Side-chain preferences of a minibinder against a TerB family tellurite resistance protein

An aspartate on a target loop marked the binding site, placing a negative charge at the edge of a largely hydrophobic helical surface. The target was a TerB family tellurite resistance protein, with this sequence: MCSQGESAQNGQPLGQNLLVRRDETMDLQADLPTVAAALAASLVAADGVIEEREKKVANDLGSEMLPGFNTLIFETLLDGIDELPSAVQLASTMKGLLSDDDKHKIMEYLAALASADDRVVDVEKQELQAVARGLGVEMPPVSA

The starting design was a 68-residue minibinder: SLRMELRMLRELVADKAEMKISNLEDVESSISNGDSDEITDKPIAAFNFTSMVLDILAKKYEKVKALV

All structures and binding effects described here were predicted by computation, and none was measured.

On the binder's first helix, M8, L9 and L12 gathered around target L72, while K16 formed a salt bridge with the loop aspartate, D31. The second helix laid F49, M52, V53, I56 and L57 along the target, and its K59 and K60 paired with target E83 and D79. In each round a script altered the best binder so far, called the parent sequence, and the variant was compared with it.

In round 1, M19S, F49V and L57K were predicted to weaken binding greatly. Binder F49 had rested against target T34, V35, L90 and M94, M19 against target D31, and L57 against target T76. The variant could not be placed reliably. Shrinking two side chains and charging a third plausibly removed too much hydrophobic contact.

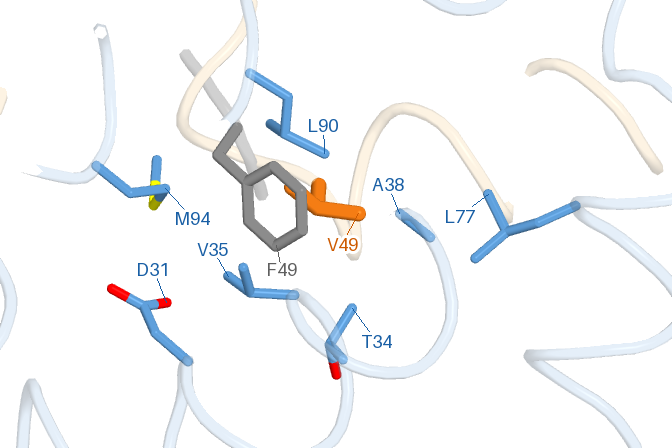
Binder change F49V, with the old side chain gray and the new one orange, among target T34, V35, L90 and M94 in blue. Dashes in these pictures mark polar contacts in a single prediction; the discussion ignores those that don't recur across predictions.

Predicted binding after round 2's M19H, A46W and L57M was reduced. Binder H19 hydrogen-bonded to target D31, W46 reached beyond target L97 to D31, V35, M94 and L98, and M57 added target I73. Binder K42 lost target G96, but the mostly richer contacts did not explain the decline.

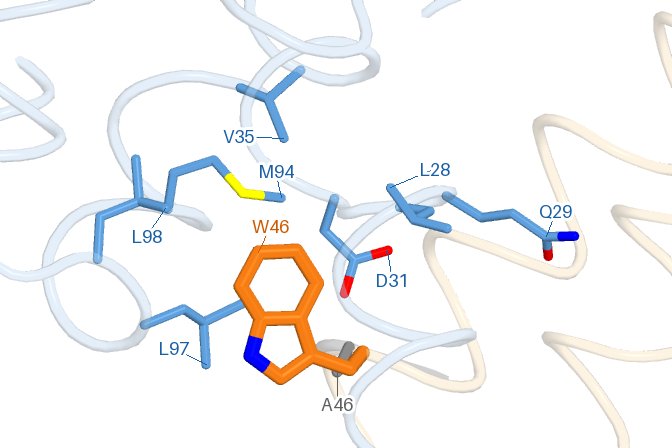
Binder change A46W beside target D31, V35, M94, L97 and L98.

The model estimated that L9V, A45R and F49I, in round 3, sharply diminished binding. No dependable pose emerged. Binder A45 had only grazed target T93 and L97, whereas L9 and F49 had made firm hydrophobic contacts, which smaller, β-branched side chains may have failed to reproduce.

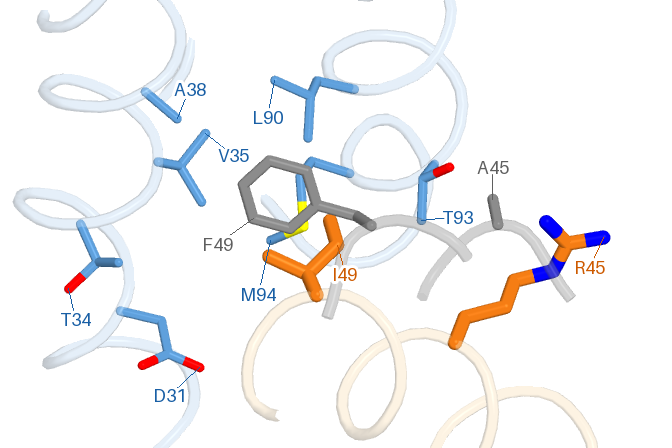
Binder changes F49I and A45R near target V35, L90, T93 and M94.

The round 4 variant, S22F with A46E and F49Q, showed a large loss in computed affinity, and its position was uncertain. Binder S22 had lacked a steady partner, but A46 had touched target L97. Putting a carboxylate there, and an amide in place of the F49 ring, probably suited the nonpolar surface poorly.

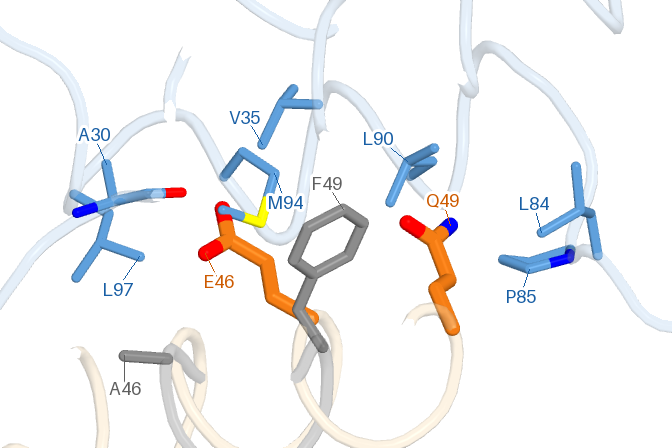
Binder changes F49Q and A46E, overlaid on the parent pose, with target V35, M94 and L97.

For E5D, L9M and F49R in round 5, the predicted outcome was a heavy loss, with no trustworthy pose. Binder E5 and L9 had lain by target L72, the former only loosely. Arginine at binder position 49 seemed the likelier liability, since burying a charge among nonpolar residues is costly.

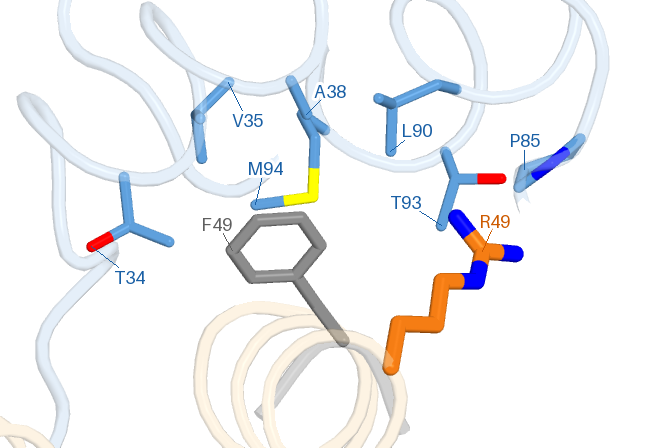
Binder change F49R, overlaid on the parent pose, with target T34, V35, L90 and M94.

Introduced in round 6, K16E, F49W and M52L loosened modelled binding severely. The new contacts could not be established. Glutamate may have repelled target D31, the former partner of binder K16, and tryptophan may have been too bulky. Leucine also replaced the flexible methionine that had lain on target L84 and P85.

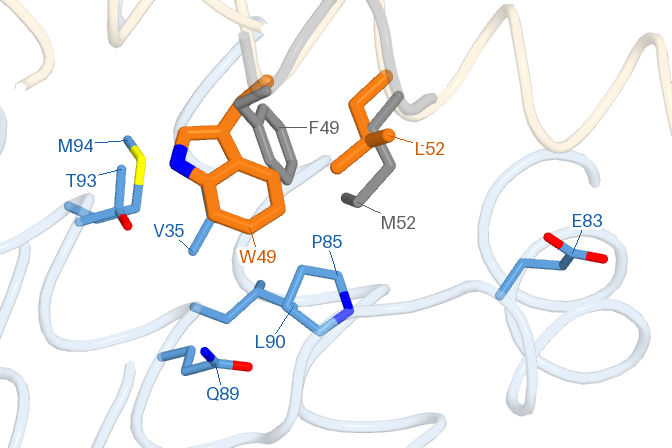
Binder changes F49W and M52L near target V35, P85, L90 and M94.

In round 7, M19Y, A45Q and F49K were predicted to weaken binding greatly, and the binder found no settled placement. Lysine presumably brought an unpaired charge to the hydrophobic patch that binder F49 had covered, although the accompanying changes could have contributed.

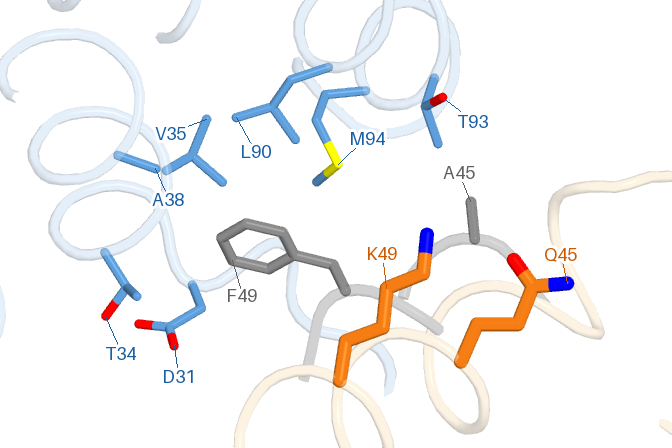
Binder changes F49K and A45Q, overlaid on the parent pose, with target V35, T93 and M94.

Expected binding after round 8's E5K, K16L and L57F was much reduced. Binder K5 settled against target L72, and F57 touched target I73 and L77 as well as T76. However, binder L16 gave up the lysine's salt bridge to target D31 and hydrogen bond to T34. The pose shifted and binder L12 left target N70, suggesting that the larger ring or the lost polar contacts had disturbed the fit.

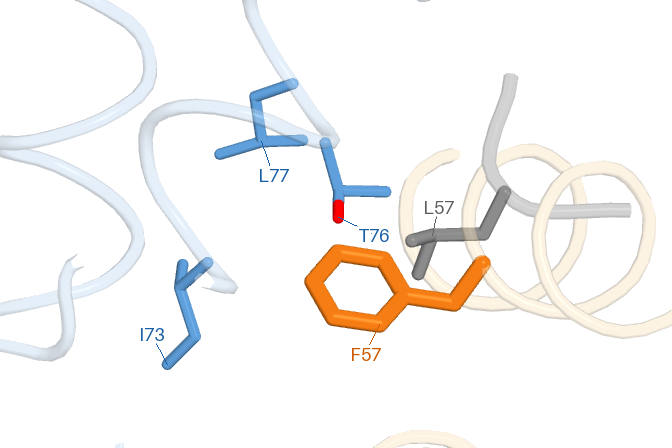
Binder change L57F beside target I73, T76 and L77.

The model estimated that E5L, F49R and I56Y, in round 9, diminished binding drastically. No reliable arrangement was found. Besides again charging binder position 49, the variant put a large ring where I56 had nestled among target T76, L77, E83 and L84, and either could have been disruptive.

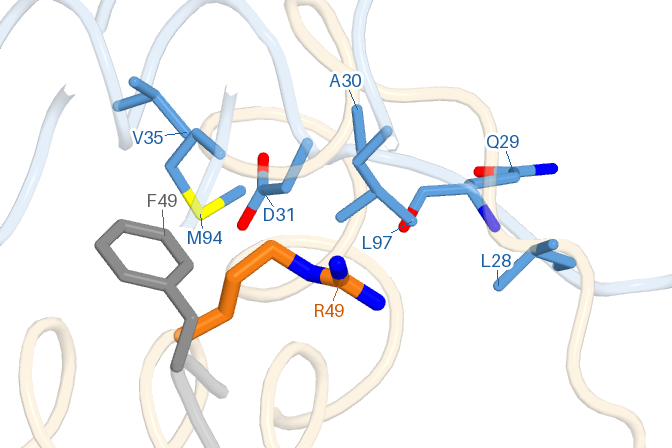
Binder change F49R, overlaid on the parent pose, with target D31, V35, M94 and L97.

Round 10's variant, S22A with M52A and I56K, suffered a large loss in predicted affinity and could not be positioned with confidence. Binder M52 and I56 had together covered the surface around target L77, L84 and P85. Truncating one and charging the other probably removed support that binder F49 alone could not replace.

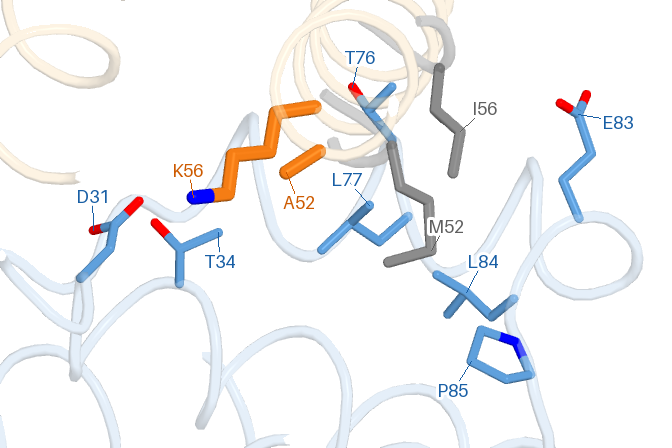
Binder changes I56K and M52A, overlaid on the parent pose, with target L77, E83, L84 and P85.

For V53N, L57T and K59R in round 11, the computed outcome was a steep loss, with the pose unresolved. Arginine could in principle have kept binder K59's salt bridge to target E83. Suspicion therefore fell on the polar replacements for binder V53 and L57, which had leaned on target T34 and T76, respectively.

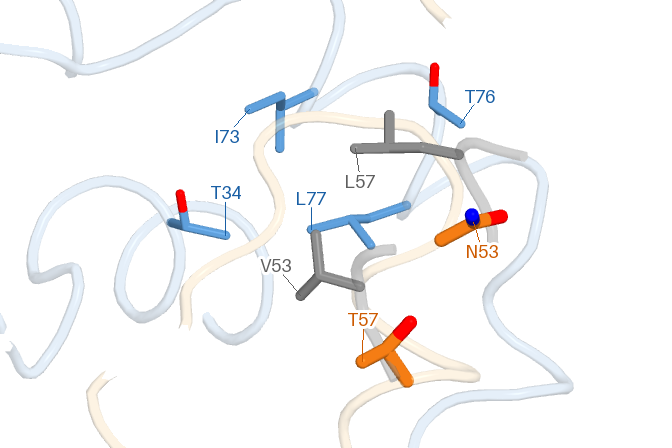
Binder changes V53N and L57T, overlaid on the parent pose, with target T34, I73, T76 and L77.

Built into the parent sequence in round 12, K16Y, A45Q and F49Y roughly preserved predicted binding. Binder Y49 kept target V35 and M94, reached L28, and hydrogen-bonded to D31 and the V35 backbone. Binder Y16 hydrogen-bonded to target D31 and T34, while Q45 remained peripheral. These bonds may have offset the lost salt bridge and the contacts shed by binder L12, M19 and A46. A ring close to phenylalanine's size apparently still fitted, but the starting design remained the parent sequence.

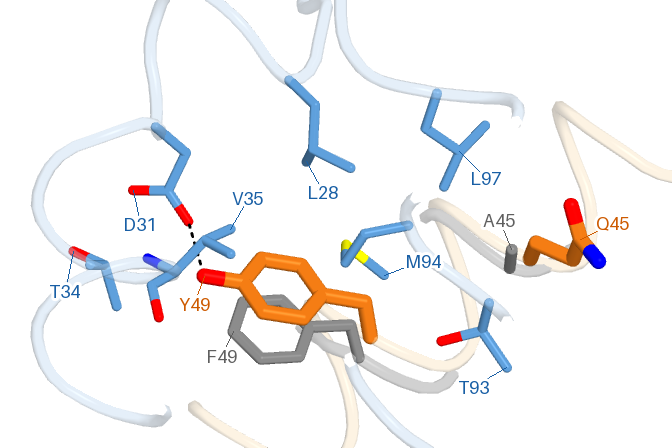
Binder changes F49Y and A45Q near target L28, D31, V35 and M94.

In round 13, M8Q, S30A and N33R were predicted to strengthen binding, and all three were carried forward. Binder Q8 only brushed target L72, where methionine had packed, and positions 30 and 33 had no steady partner before or after. Binder D55 no longer sat near target E83, perhaps easing repulsion, but the altered residues' own contacts did not explain the gain.

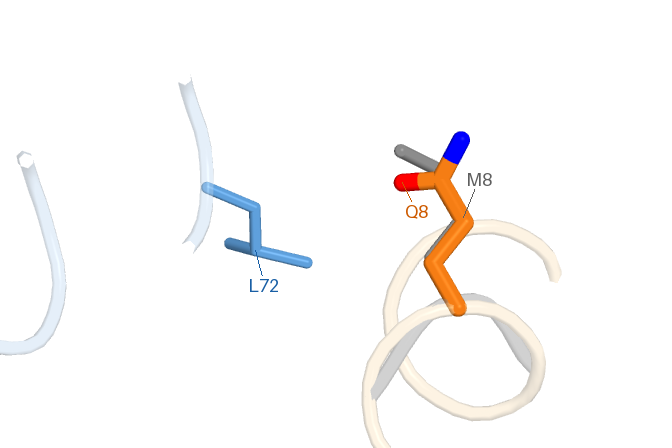
Binder change M8Q beside target L72, with the old binder overlaid on the new pose.

Modelled binding after round 14's E5N, S22R and R33T was essentially unchanged, and the parent sequence was kept. Binder N5 drew back from target L72 as Q8 closed in, and T33 made no steady contact. The new binder R22 approached the target's own R22, a like-charge pairing that brought no evident net penalty.

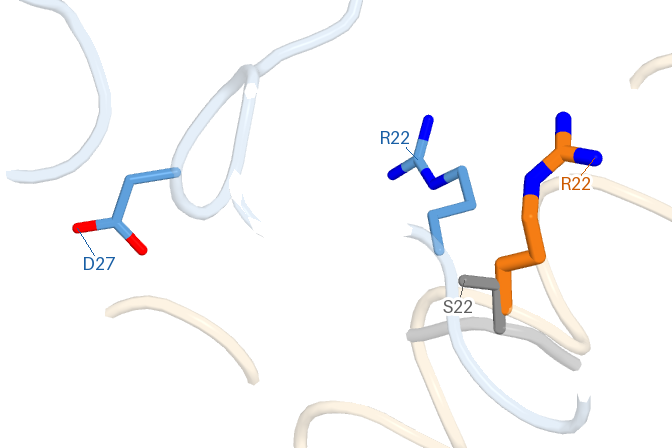
Binder change S22R near target R22 and D27.

The model estimated that E5F, L9Y and L12I, in round 15, greatly diminished binding, leaving no credible pose. All three original residues had touched target L72, and binder L12 had also met target N70 and I73. Two added rings and altered branching may have spoiled this cluster.

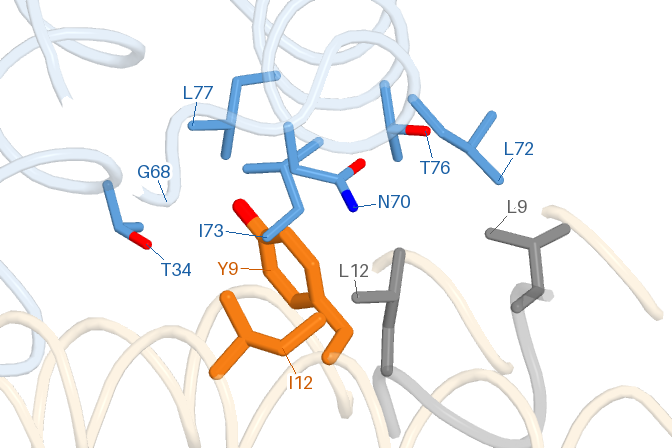
Binder changes L12I and L9Y, overlaid on the parent pose, with target N70, L72, I73 and T76.

The round 16 variant, L9Y with D26E and I39M, showed about the same computed affinity and was not retained. Binder Y9 kept target L72 and hydrogen-bonded to T76, E26 gained target L28, and M39 found no lasting partner. Tolerance of L9Y here suggested that E5F, L12I or the combination had caused the previous loss.

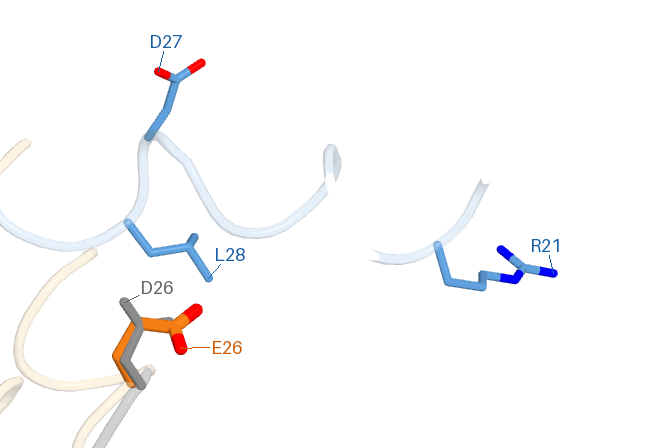
Binder change D26E near target R21, D27 and L28.

For K42L, P43A and A46N in round 17, the predicted outcome was a gain, and the variant became the parent sequence. Binder L42 added target T25 and L97 to the lysine's contact with G96, and A43 newly met target L28. Binder N46 kept target L97 while hydrogen-bonding to the Q29 backbone. Binder D26 and R33 also reached target L28 and E24, although I56 lost target L84. Closer engagement of target E24 through Q29 plausibly helped, as might removing a helical proline, but no single change was isolated.

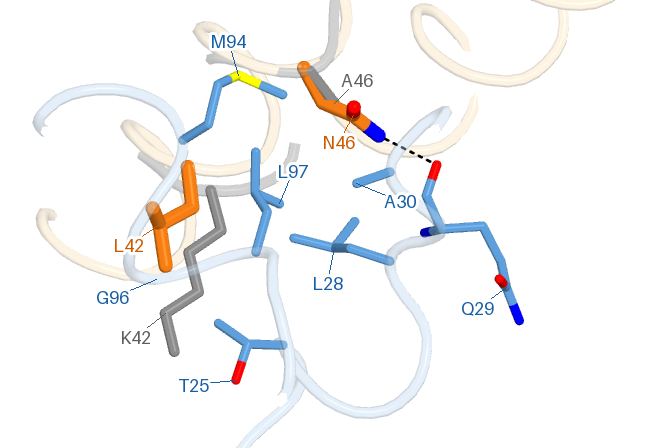
Binder changes K42L and A46N near target T25, Q29, G96 and L97.

Introduced in round 18, E5M, Q8L and K16M roughly preserved expected binding and were not adopted. Contacts with target L72 hardly altered. Binder M16 lost the polar bonds to target D31 and T34, while V53 and I56 picked up target L77 and L84. The salt bridge thus appeared dispensable in this setting.

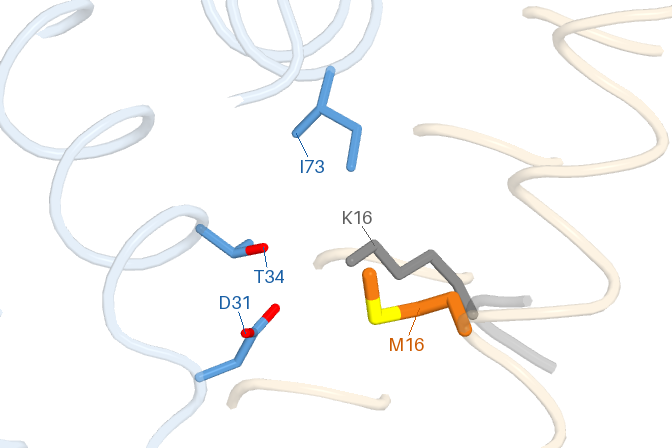
Binder change K16M near target D31, T34 and I73.

In round 19, E5L, D35N and L42D left predicted binding about the same, so the parent sequence stood. Binder L5 stayed on target L72, and D42 held target G96 and L97 but lost T25. Binder N35 and I39 gained target M26, while R33 parted from target E24. Leucine at binder position 42 therefore seemed inessential.

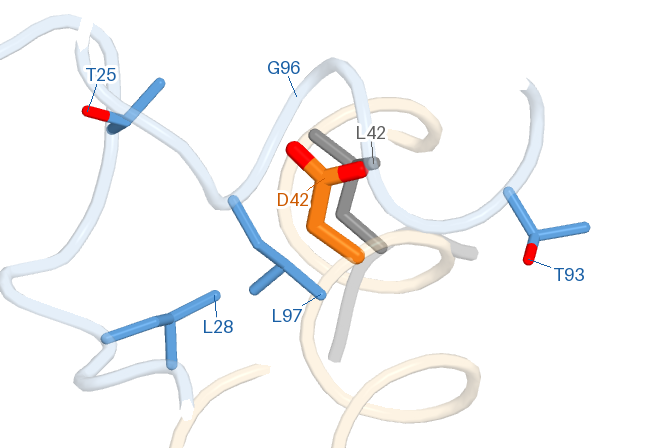
Binder change L42D near target T25, G96 and L97.

The best design came from round 17 and was predicted to bind far better than the start, with a confidently modelled interface. It carried M8Q, S30A, N33R, K42L, P43A and A46N: SLRMELRQLRELVADKAEMKISNLEDVESAISRGDSDEITDLAIANFNFTSMVLDILAKKYEKVKALV

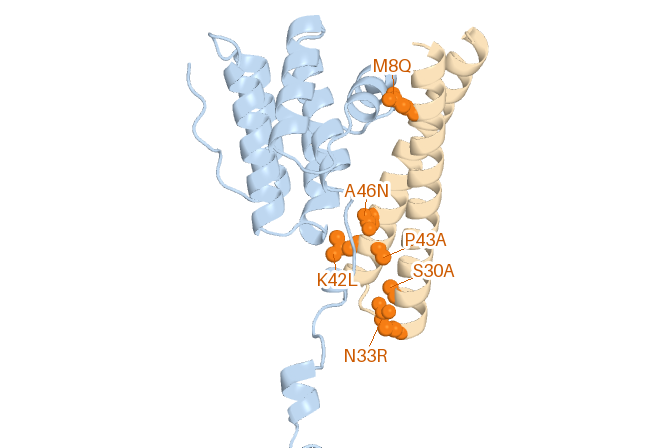
The final complex, with the target pale blue, the binder pale orange and side chains differing from the start as orange spheres.

Because changes always came in groups, preferences at single positions remained inferences. The predictions favored phenylalanine or tyrosine at binder position 49, against target V35 and M94. Every variant with an aliphatic, amide, basic or tryptophan side chain there fared far worse. They also favored keeping the hydrophobic binder residues L12, M52, V53, I56 and L57, and avoiding charge, polarity or altered shape at those positions. Binder K59 and K60 complemented target E83 and D79, although their value was never tested separately.

Elsewhere the predictions were more permissive. Binder positions 5, 8 and 42 accepted varied chemistry, and position 16 accepted tyrosine or methionine, though an acid facing target D31 looked unwise. The predicted gains came around an intact core, first with binder Q8, A30 and R33, and then with L42, a small A43 against target L28, and an N46 amide able to bond to the target's loop backbone.